The starting design was a 93-residue helical minibinder that rested its second and third helices against a bacterial FAS1-like dehydratase domain-containing protein.

Target sequence: MKYFEDAAVGDTFVSQGTYRITAEEIKSFATQWDPQRYHLDEAEAEKVVGQLFAPALLTLCISFKLTHESGYFEILPAAGLGLEDIRIPKSVFVGDQLQAKVAVVAKRESQSKPGLGLLSHKTEVFNQHGELVLSYVVPSLVYKRPQSEA

Starting binder: SLSPEEQMRAYYERMMRRLKKALKKVKTPENRAMVRNLMLMLNGLYKGGDDPEEERAYAQALLDLVRDHMSKHVPDFDFDEFEDSVYAMRALQ

Backbone model:
């Protein structure tokens, strides 16, 4: 269990395994949340980009799972304040194997809000070829260690 | 009747009294440090700030910590009353 004081800018965390995305998973997610023909039907996707590919929001959900696997969330989060500068430079296709790298990119004390500090992390997701498929920054409030001495 | 500012202060002082009462019931240095931290956070919430998203997140962080700590260490603590007081105080801000 880690607190705001235990994090430093430049600390990095990497998901221990990879996440293989399947056609079934893509179609199930798309049916519920983003029912585009190119996320639902291989023949339609072939006409557009050549292969069935994931909705960007599914990749974002997977990135949170991978962030948990990286150990980053052992730092006690209180609240996420946003998802900033989301970039999707390459599509995620059926069969891709995804891995996440998480880095602490900013750390700031709060003068007006004792008990919490501001910690920003950048999440980058890579496919099996080392190509970036998703990146974003999360500013968040993180718990500070209670001081046992008055 | 009380002005909005006087009502805010009344909610704050009542919540602080509940935390001070809880402080008397916890024994270990670690548990006492947590209750003092909750008191500091309540004061920070009372003082307020300019960012509504940050204020909302801070209030929730305080309530989550109070619920977790008191359920384990001060089982007769009235969390529902405390939570209602936080929301009432914030509504006046």
């Amino acid at each position: 269990m880690k607190y705001f004081e235990d994090a430093a800018v430049g600390d990095t965390f990497v998901s221990q395994g990879t996440y293989r995305i399947t056609a079934e998973e893509i179609k199930s997610f798309a049916t519920q949340w983003d029912p585009q023909r190119y996320h639902l039907d291989e023949a339609e996707a072939e006409k557009v980009v050549g292969q069935l590919f994931a909705p960007a929001l599914l990749t974002l959900c997977i990135s949170f799972k991978l962030t948990h696997e990286s150990g980053y969330f052992e730092i006690l989060p209180a609240a996420g304040l946003g998802l900033e500068d989301i970039r999707i430079p390459k599509s995620v296709f059926v069969g891709d194997q995804l891995q996440a790298k998480v880095a602490v990119v900013a750390k700031r004390e709060s003068q007006s809000k004792p008990g919490l500090g501001l910690l920003s992390h950048k999440t980058e997701v890579f496919n099996q070829h080392g190509e970036l498929v998703l990146s974003y920054v999360v500013p968040s409030l993180v718990y500070k260690r209670p001081q046992s001495e008055a | 009747s009380l002005s909005p500012e006087e009502q805010m202060r009344a909610y704050y002082e009542r919540m602080m009294r509940r935390l001070k009462k809880a402080l008397k019931k916890v024994k270990t240095p670690e548990n006492r440090a947590m209750v003092r931290n909750l008191m500091l956070m309540l004061n920070g919430l009372y003082k307020g700030g300019d960012d509504p998203e940050e204020e909302r997140a801070y209030a929730q962080a305080l309530l989550d910590l109070v619920r977790d700590h008191m359920s384990k260490h001060v089982p007769d603590f009235d969390f529902d009353e405390f939570e209602d007081s936080v929301y009432a105080m914030r509504a006046l801000q």

Helix 2 followed two target loops, with Ala33, Met34 and Asn37 against target Pro146, and Leu40 and Met41 along target Pro114 to Leu116. From helix 3, Tyr58, Ala61 and Leu65 covered the target's strand residues Leu116 and Tyr143. Target Lys113 was held by binder Glu55 and the backbones of Gly44 and Gly48. All structures and binding outcomes here came from a model, and none was measured.

The first variant combined Met34Tyr, Met41Trp and Ala61Phe, and was predicted to diminish binding greatly. The original side chains had met target Pro146, Leu116 and Tyr143, and with three aromatic replacements the binder could not be placed reliably. Crowding was a plausible cause, though no single change could be blamed.

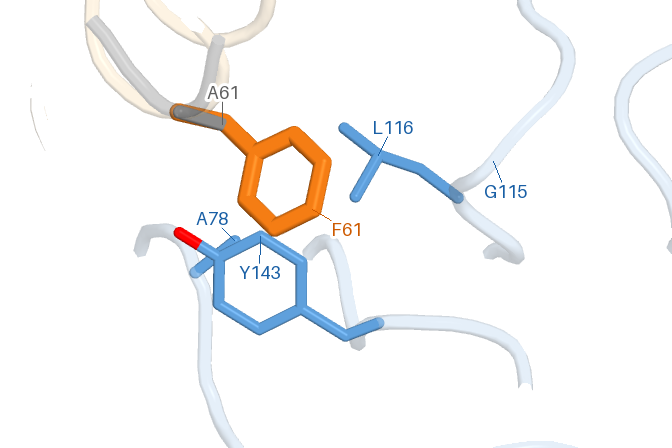
Ala61Phe is laid onto the parent's pose near target Ala78, Leu116 and Tyr143, with the old side chain gray, the new one orange and target residues blue. The close-ups each come from a single predicted structure, whose polar contacts are dashed; the description keeps to bonds found in a majority of the models.

Gly48Trp alone made the binder far less likely to bind, by the model. This glycine, in the loop after helix 2, had hydrogen-bonded to target Lys113 through its backbone. No convincing complex formed with tryptophan, suggesting that the loop needed glycine's flexibility or lacked room for a large ring.

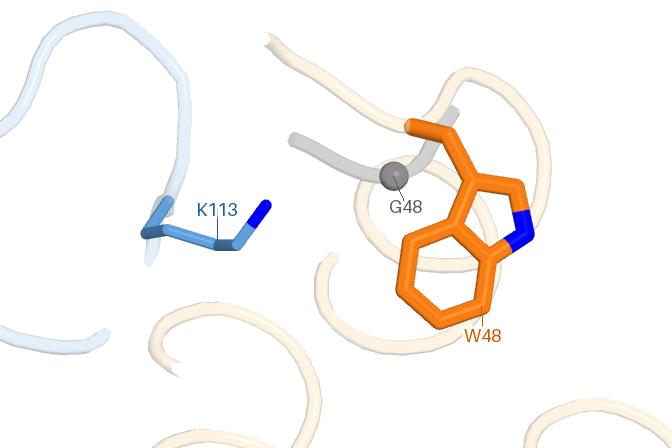
Gly48Trp is overlaid on the parent's pose beside target Lys113.

Met34Leu, Glu54Tyr and Ala57Arg together were predicted to be very harmful. Met34 had leaned on target Pro146, while on helix 3 Glu54 only grazed target Lys113 and Ala57 skimmed Ala79, Leu81 and Leu141. A long, charged arginine may have suited that nonpolar patch poorly, but the variant's placement was too uncertain to tell.

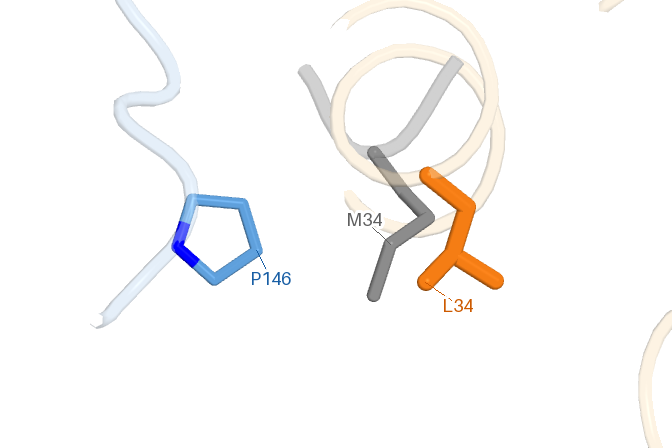
Met34Leu is superimposed on the parent's pose next to target Pro146.

Predicted binding fell sharply with Met41Trp, Gly44Lys and Leu65Phe. Each enlarged a residue already touching the target: Met41 at Gly115 and Leu116, Gly44 at Lys113, and Leu65 at Tyr143. No dependable arrangement emerged, perhaps because of the bulk, or because the new lysine brought positive charge close to target Lys113.

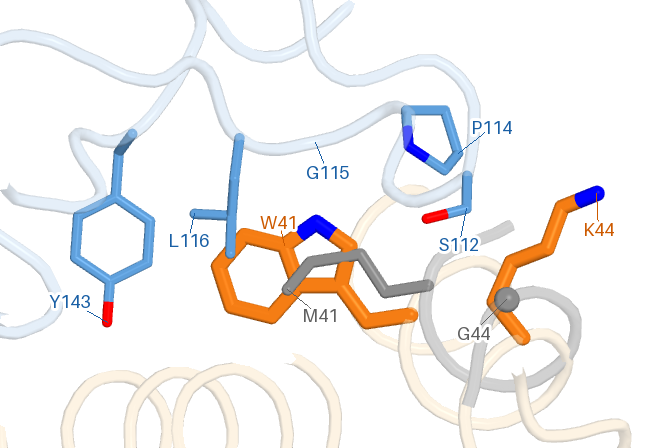
Met41Trp and Gly44Lys appear with target Ser112, Pro114, Gly115, Leu116 and Tyr143.

A variant carrying Leu40Lys, Gly44Met and Gly49Val was much less likely to bind, by the model. Leu40 had covered target Pro114, Gly44 had bonded to Lys113, and loop residue Gly49 had brushed that lysine. The model found no clear docking, possibly because a nonpolar contact became charged while two glycines acquired side chains.

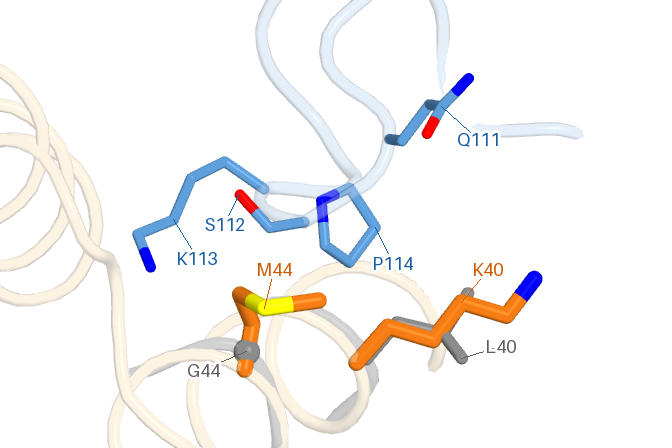
Gly44Met and Leu40Lys are laid onto the parent's pose along target Gln111 to Pro114.

Asn37His was predicted to be harmless but brought no clear gain, and it was not kept. On helix 2, asparagine had touched target Pro146, and the histidine ring also reached Gly115 and Lys144. Broader contact was not enough here.

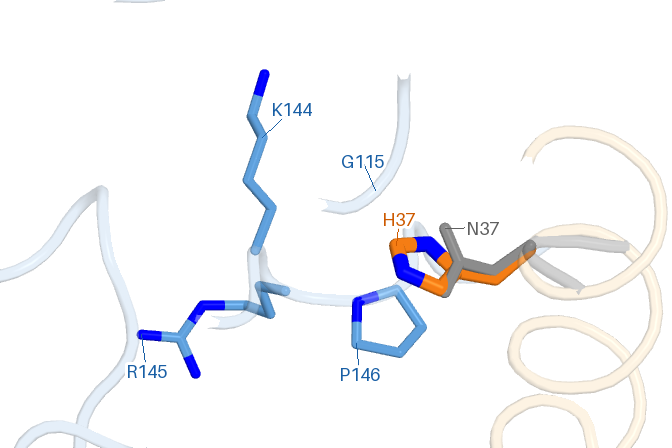
Asn37His is shown with target Gly115, Lys144, Arg145 and Pro146.

Combining Gly49Asp, Glu55Asp and Ala61Leu was predicted to diminish binding severely. Gly49 had lain near target Lys113, Glu55 had formed a salt bridge with it, and Ala61 had nestled against Leu116 and Tyr143. Acids should suit a neighboring lysine, so an oversized leucine was a reasonable suspect, although no trustworthy complex was available to confirm it.

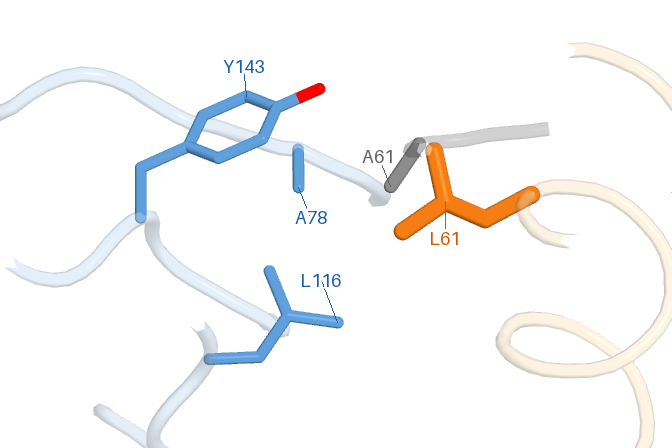
Ala61Leu is shown among target Ala78, Leu116 and Tyr143.

The model judged Pro29Phe, Asp64Glu and Leu65Asn very harmful as a group. Pro29 on helix 2 had made no lasting contact, while Asp64 grazed target Tyr143 and Leu65 lay against it. The binder lost its defined position, perhaps because polar asparagine was a poor substitute for leucine beside an aromatic ring.

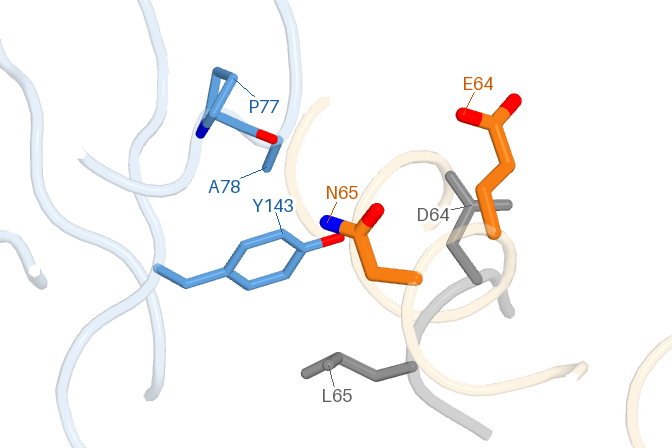
Leu65Asn and Asp64Glu are overlaid on the parent's pose near target Pro77, Ala78 and Tyr143.

Tyr58Phe was predicted to boost binding, and this variant became the parent sequence. Removing the hydroxyl cost a hydrogen bond to the backbone of target Pro114, but the ring lay against Lys113, Pro114 and Leu116. Target Lys113 also switched partners, giving up its bonds to binder Gly44, Gly48 and Glu55 for a salt bridge with Glu54. The nonpolar ring may have let this target loop settle more favorably.

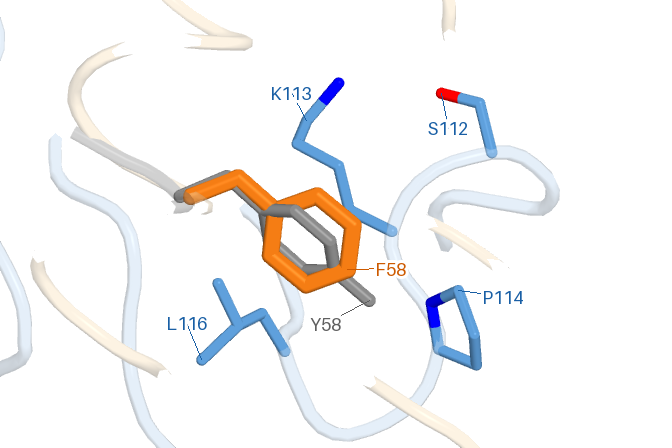
Tyr58Phe appears with target Ser112, Lys113, Pro114 and Leu116.

Arg36Lys, Glu54Ser and the reversion Phe58Tyr left the binder less likely to bind, by the model. Salt bridges from Arg36 on helix 2 to target Glu149 and from Glu54 to target Lys113 disappeared. Tyrosine recovered its bond to target Pro114, and Lys113 turned to binder Gly44, Gly48 and Asp50, which apparently did not compensate.

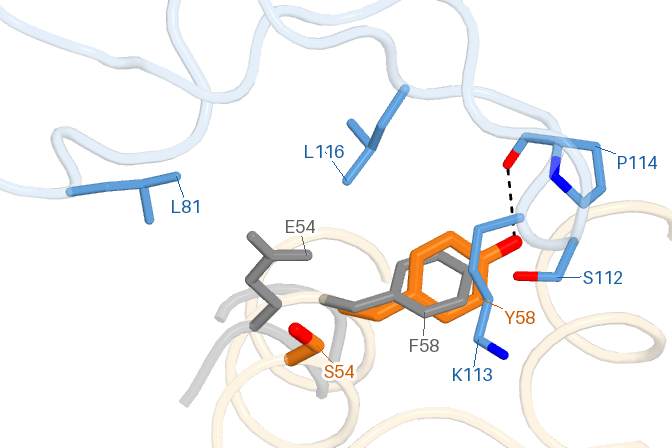
Phe58Tyr and Glu54Ser are drawn with target Leu81, Lys113, Pro114 and Leu116.

Glu55Asp left predicted binding about level with the parent sequence and was set aside. Glutamate now only brushed target Lys113, whereas the shorter aspartate formed a salt bridge. That may have added little because binder Glu54 already offered the lysine a negative partner.

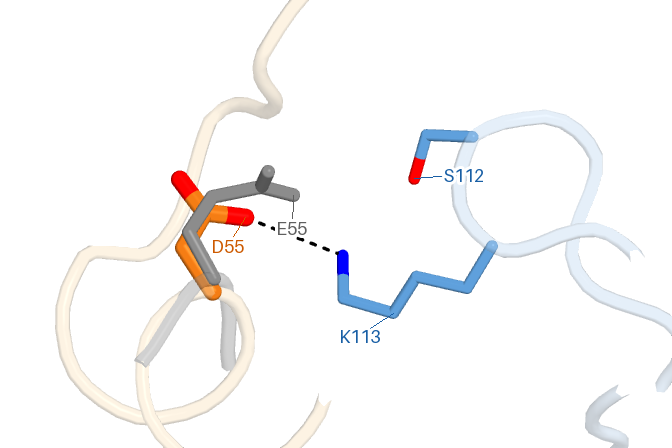
Glu55Asp is shown beside target Ser112 and Lys113.

A large predicted loss followed Ala33Val, Gly48Val and Phe58Ile. Ala33 had sat against target Pro146 and Ser148, Gly48 no longer had a regular partner, and Phe58 had spanned target Lys113, Pro114 and Leu116. The variant found no reliable fit. Isoleucine may have been a poor replacement for the flat ring, or valine may have strained the binder's loop.

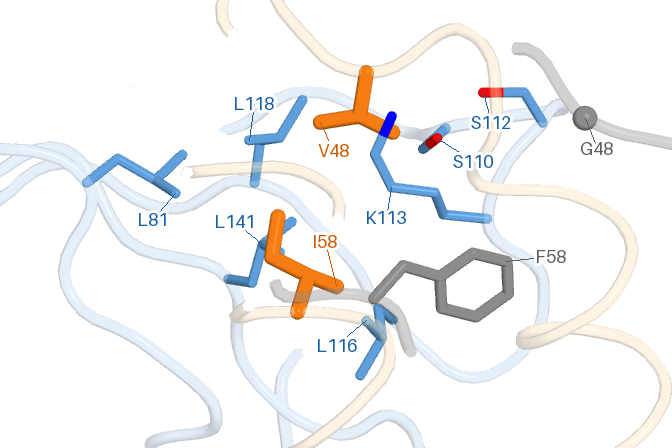
Phe58Ile and Gly48Val are laid onto the parent's pose near target Leu81, Lys113, Leu116 and Leu118.

Leu40Ile, Gly44Val and Glu53Arg were predicted to be strongly harmful. Leu40 had contacted target Pro114, Gly44 had lightly touched Ser112 and Pro114, and Glu53 on helix 3 had no stable contact. The binder's placement became uncertain. As in the earlier Gly44 variants, a side chain there may have crowded the target loop, though that change was never isolated.

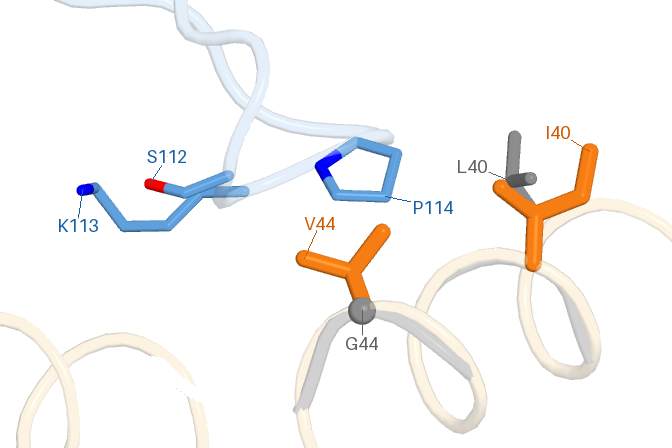
Gly44Val and Leu40Ile are superimposed on the parent's pose beside target Ser112, Lys113 and Pro114.

With Leu23Tyr, Glu55Asp and Asp84Arg, the binder was more likely to bind, by the model, and all three entered the parent sequence. Asp55 again formed a salt bridge with target Lys113, while positions 23 on helix 1 and 84 on helix 4 made no consistent target contact before or after. Since Glu55Asp alone had been neutral, one or both of the others probably mattered, but the contacts did not show how.

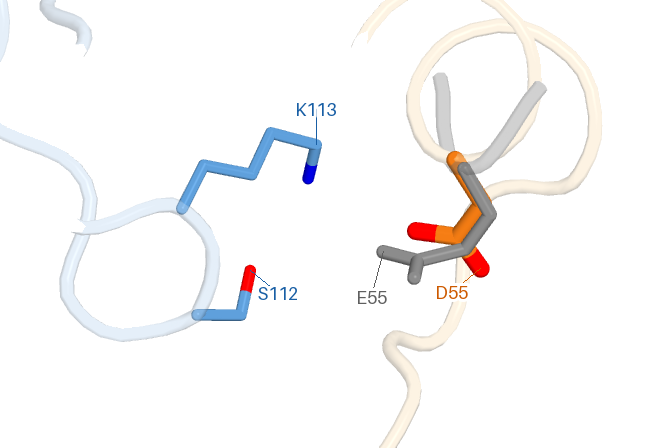
Glu55Asp is drawn with target Ser112 and Lys113.

Asn37His, Leu38Met and Glu54Gln were predicted to be helpful and were carried forward. His37 lay against target Gly115, Lys144 and Pro146, this time also hydrogen-bonding to the backbones of the first two. Gln54 exchanged the salt bridge to target Lys113 for a hydrogen bond and reached Leu81, a trade perhaps made affordable by binder Asp55. Position 38 stayed off the interface, and Leu40 regained contact with target Pro114. The gain could not be assigned to one change.

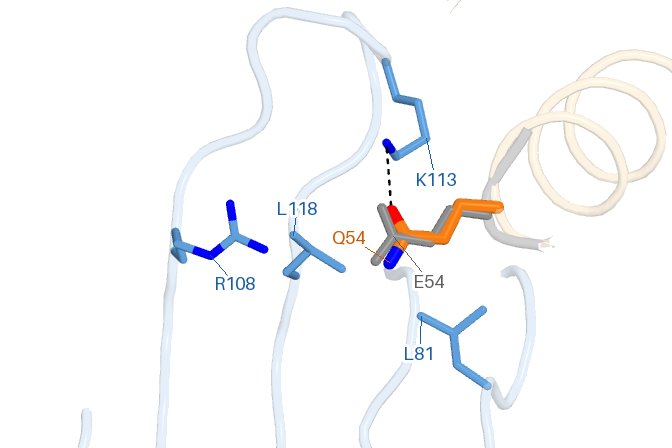
Glu54Gln appears among target Leu81, Arg108, Lys113 and Leu118.

Arg32His, Gln54Leu and Asp64Tyr were predicted to diminish binding. Leu54 still touched target Leu81 but lost Lys113, having no polar group to bond with it, which may explain the decline. His32 on helix 2 merely grazed target Glu149, and Tyr64 engaged target Tyr143 no more than aspartate had. A new hydrogen bond from binder Arg36 to the backbone of target Gln147 did not rescue the variant.

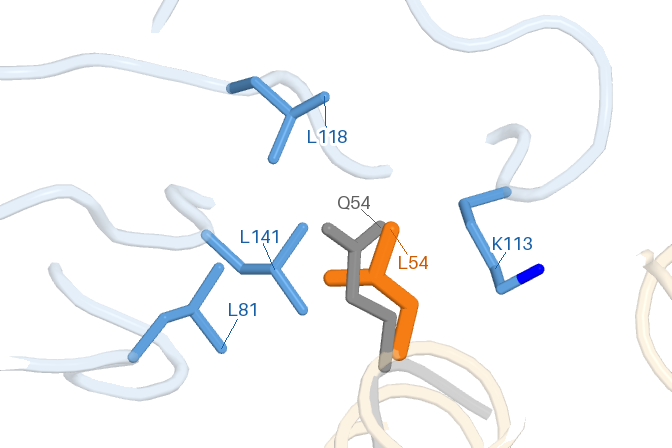
Gln54Leu is shown with target Leu81, Lys113, Leu118 and Leu141.

The best design carried Leu23Tyr, Asn37His, Leu38Met, Glu54Gln, Glu55Asp, Tyr58Phe and Asp84Arg. By the model, it was far more likely to bind than the starting design. Its interface was predicted with confidence and included a hydrogen bond from binder Tyr23 to target Glu149, not seen when that change first entered.

Final binder: SLSPEEQMRAYYERMMRRLKKAYKKVKTPENRAMVRHMMLMLNGLYKGGDDPEQDRAFAQALLDLVRDHMSKHVPDFDFDEFERSVYAMRALQ

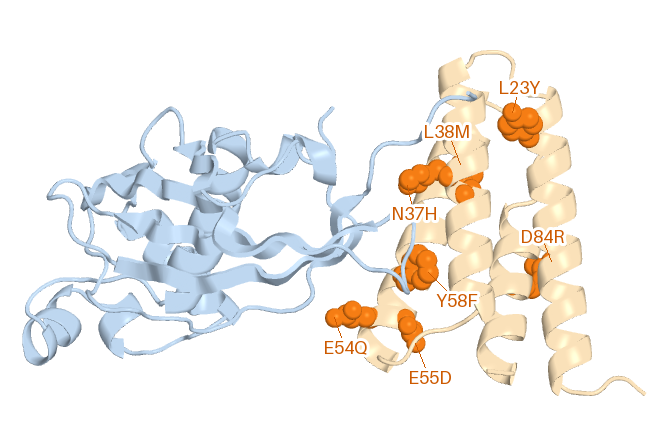
The whole final complex is shown with the target pale blue, the binder pale orange and side chains that differ from the start as orange spheres.

Overall, the predictions favored a nonpolar center with polar partners around it. Phenylalanine at binder position 58, against target Lys113, Pro114 and Leu116, was the only change shown to help alone. Leu40, Met41, a small Ala61 and Leu65 completed the cover over target Pro114, Leu116 and Tyr143, while Ala33 and Met34 met Pro146. Around them, the favored design used His37 to bond to the target backbone, Arg36 and Tyr23 to meet target Glu149, and a hydrogen-bonding Gln54 long enough to reach both Leu81 and Lys113.

The predictions argued against tryptophan at binder Gly48 and, from combined changes only, against side chains at Gly44, extra bulk at Met41 or Ala61, loss of the ring at 58, a polar residue at 65, and serine or leucine at 54. They favored modest substitutions that preserved the close fit to the target's loops, and an added contact alone did not ensure better predicted binding.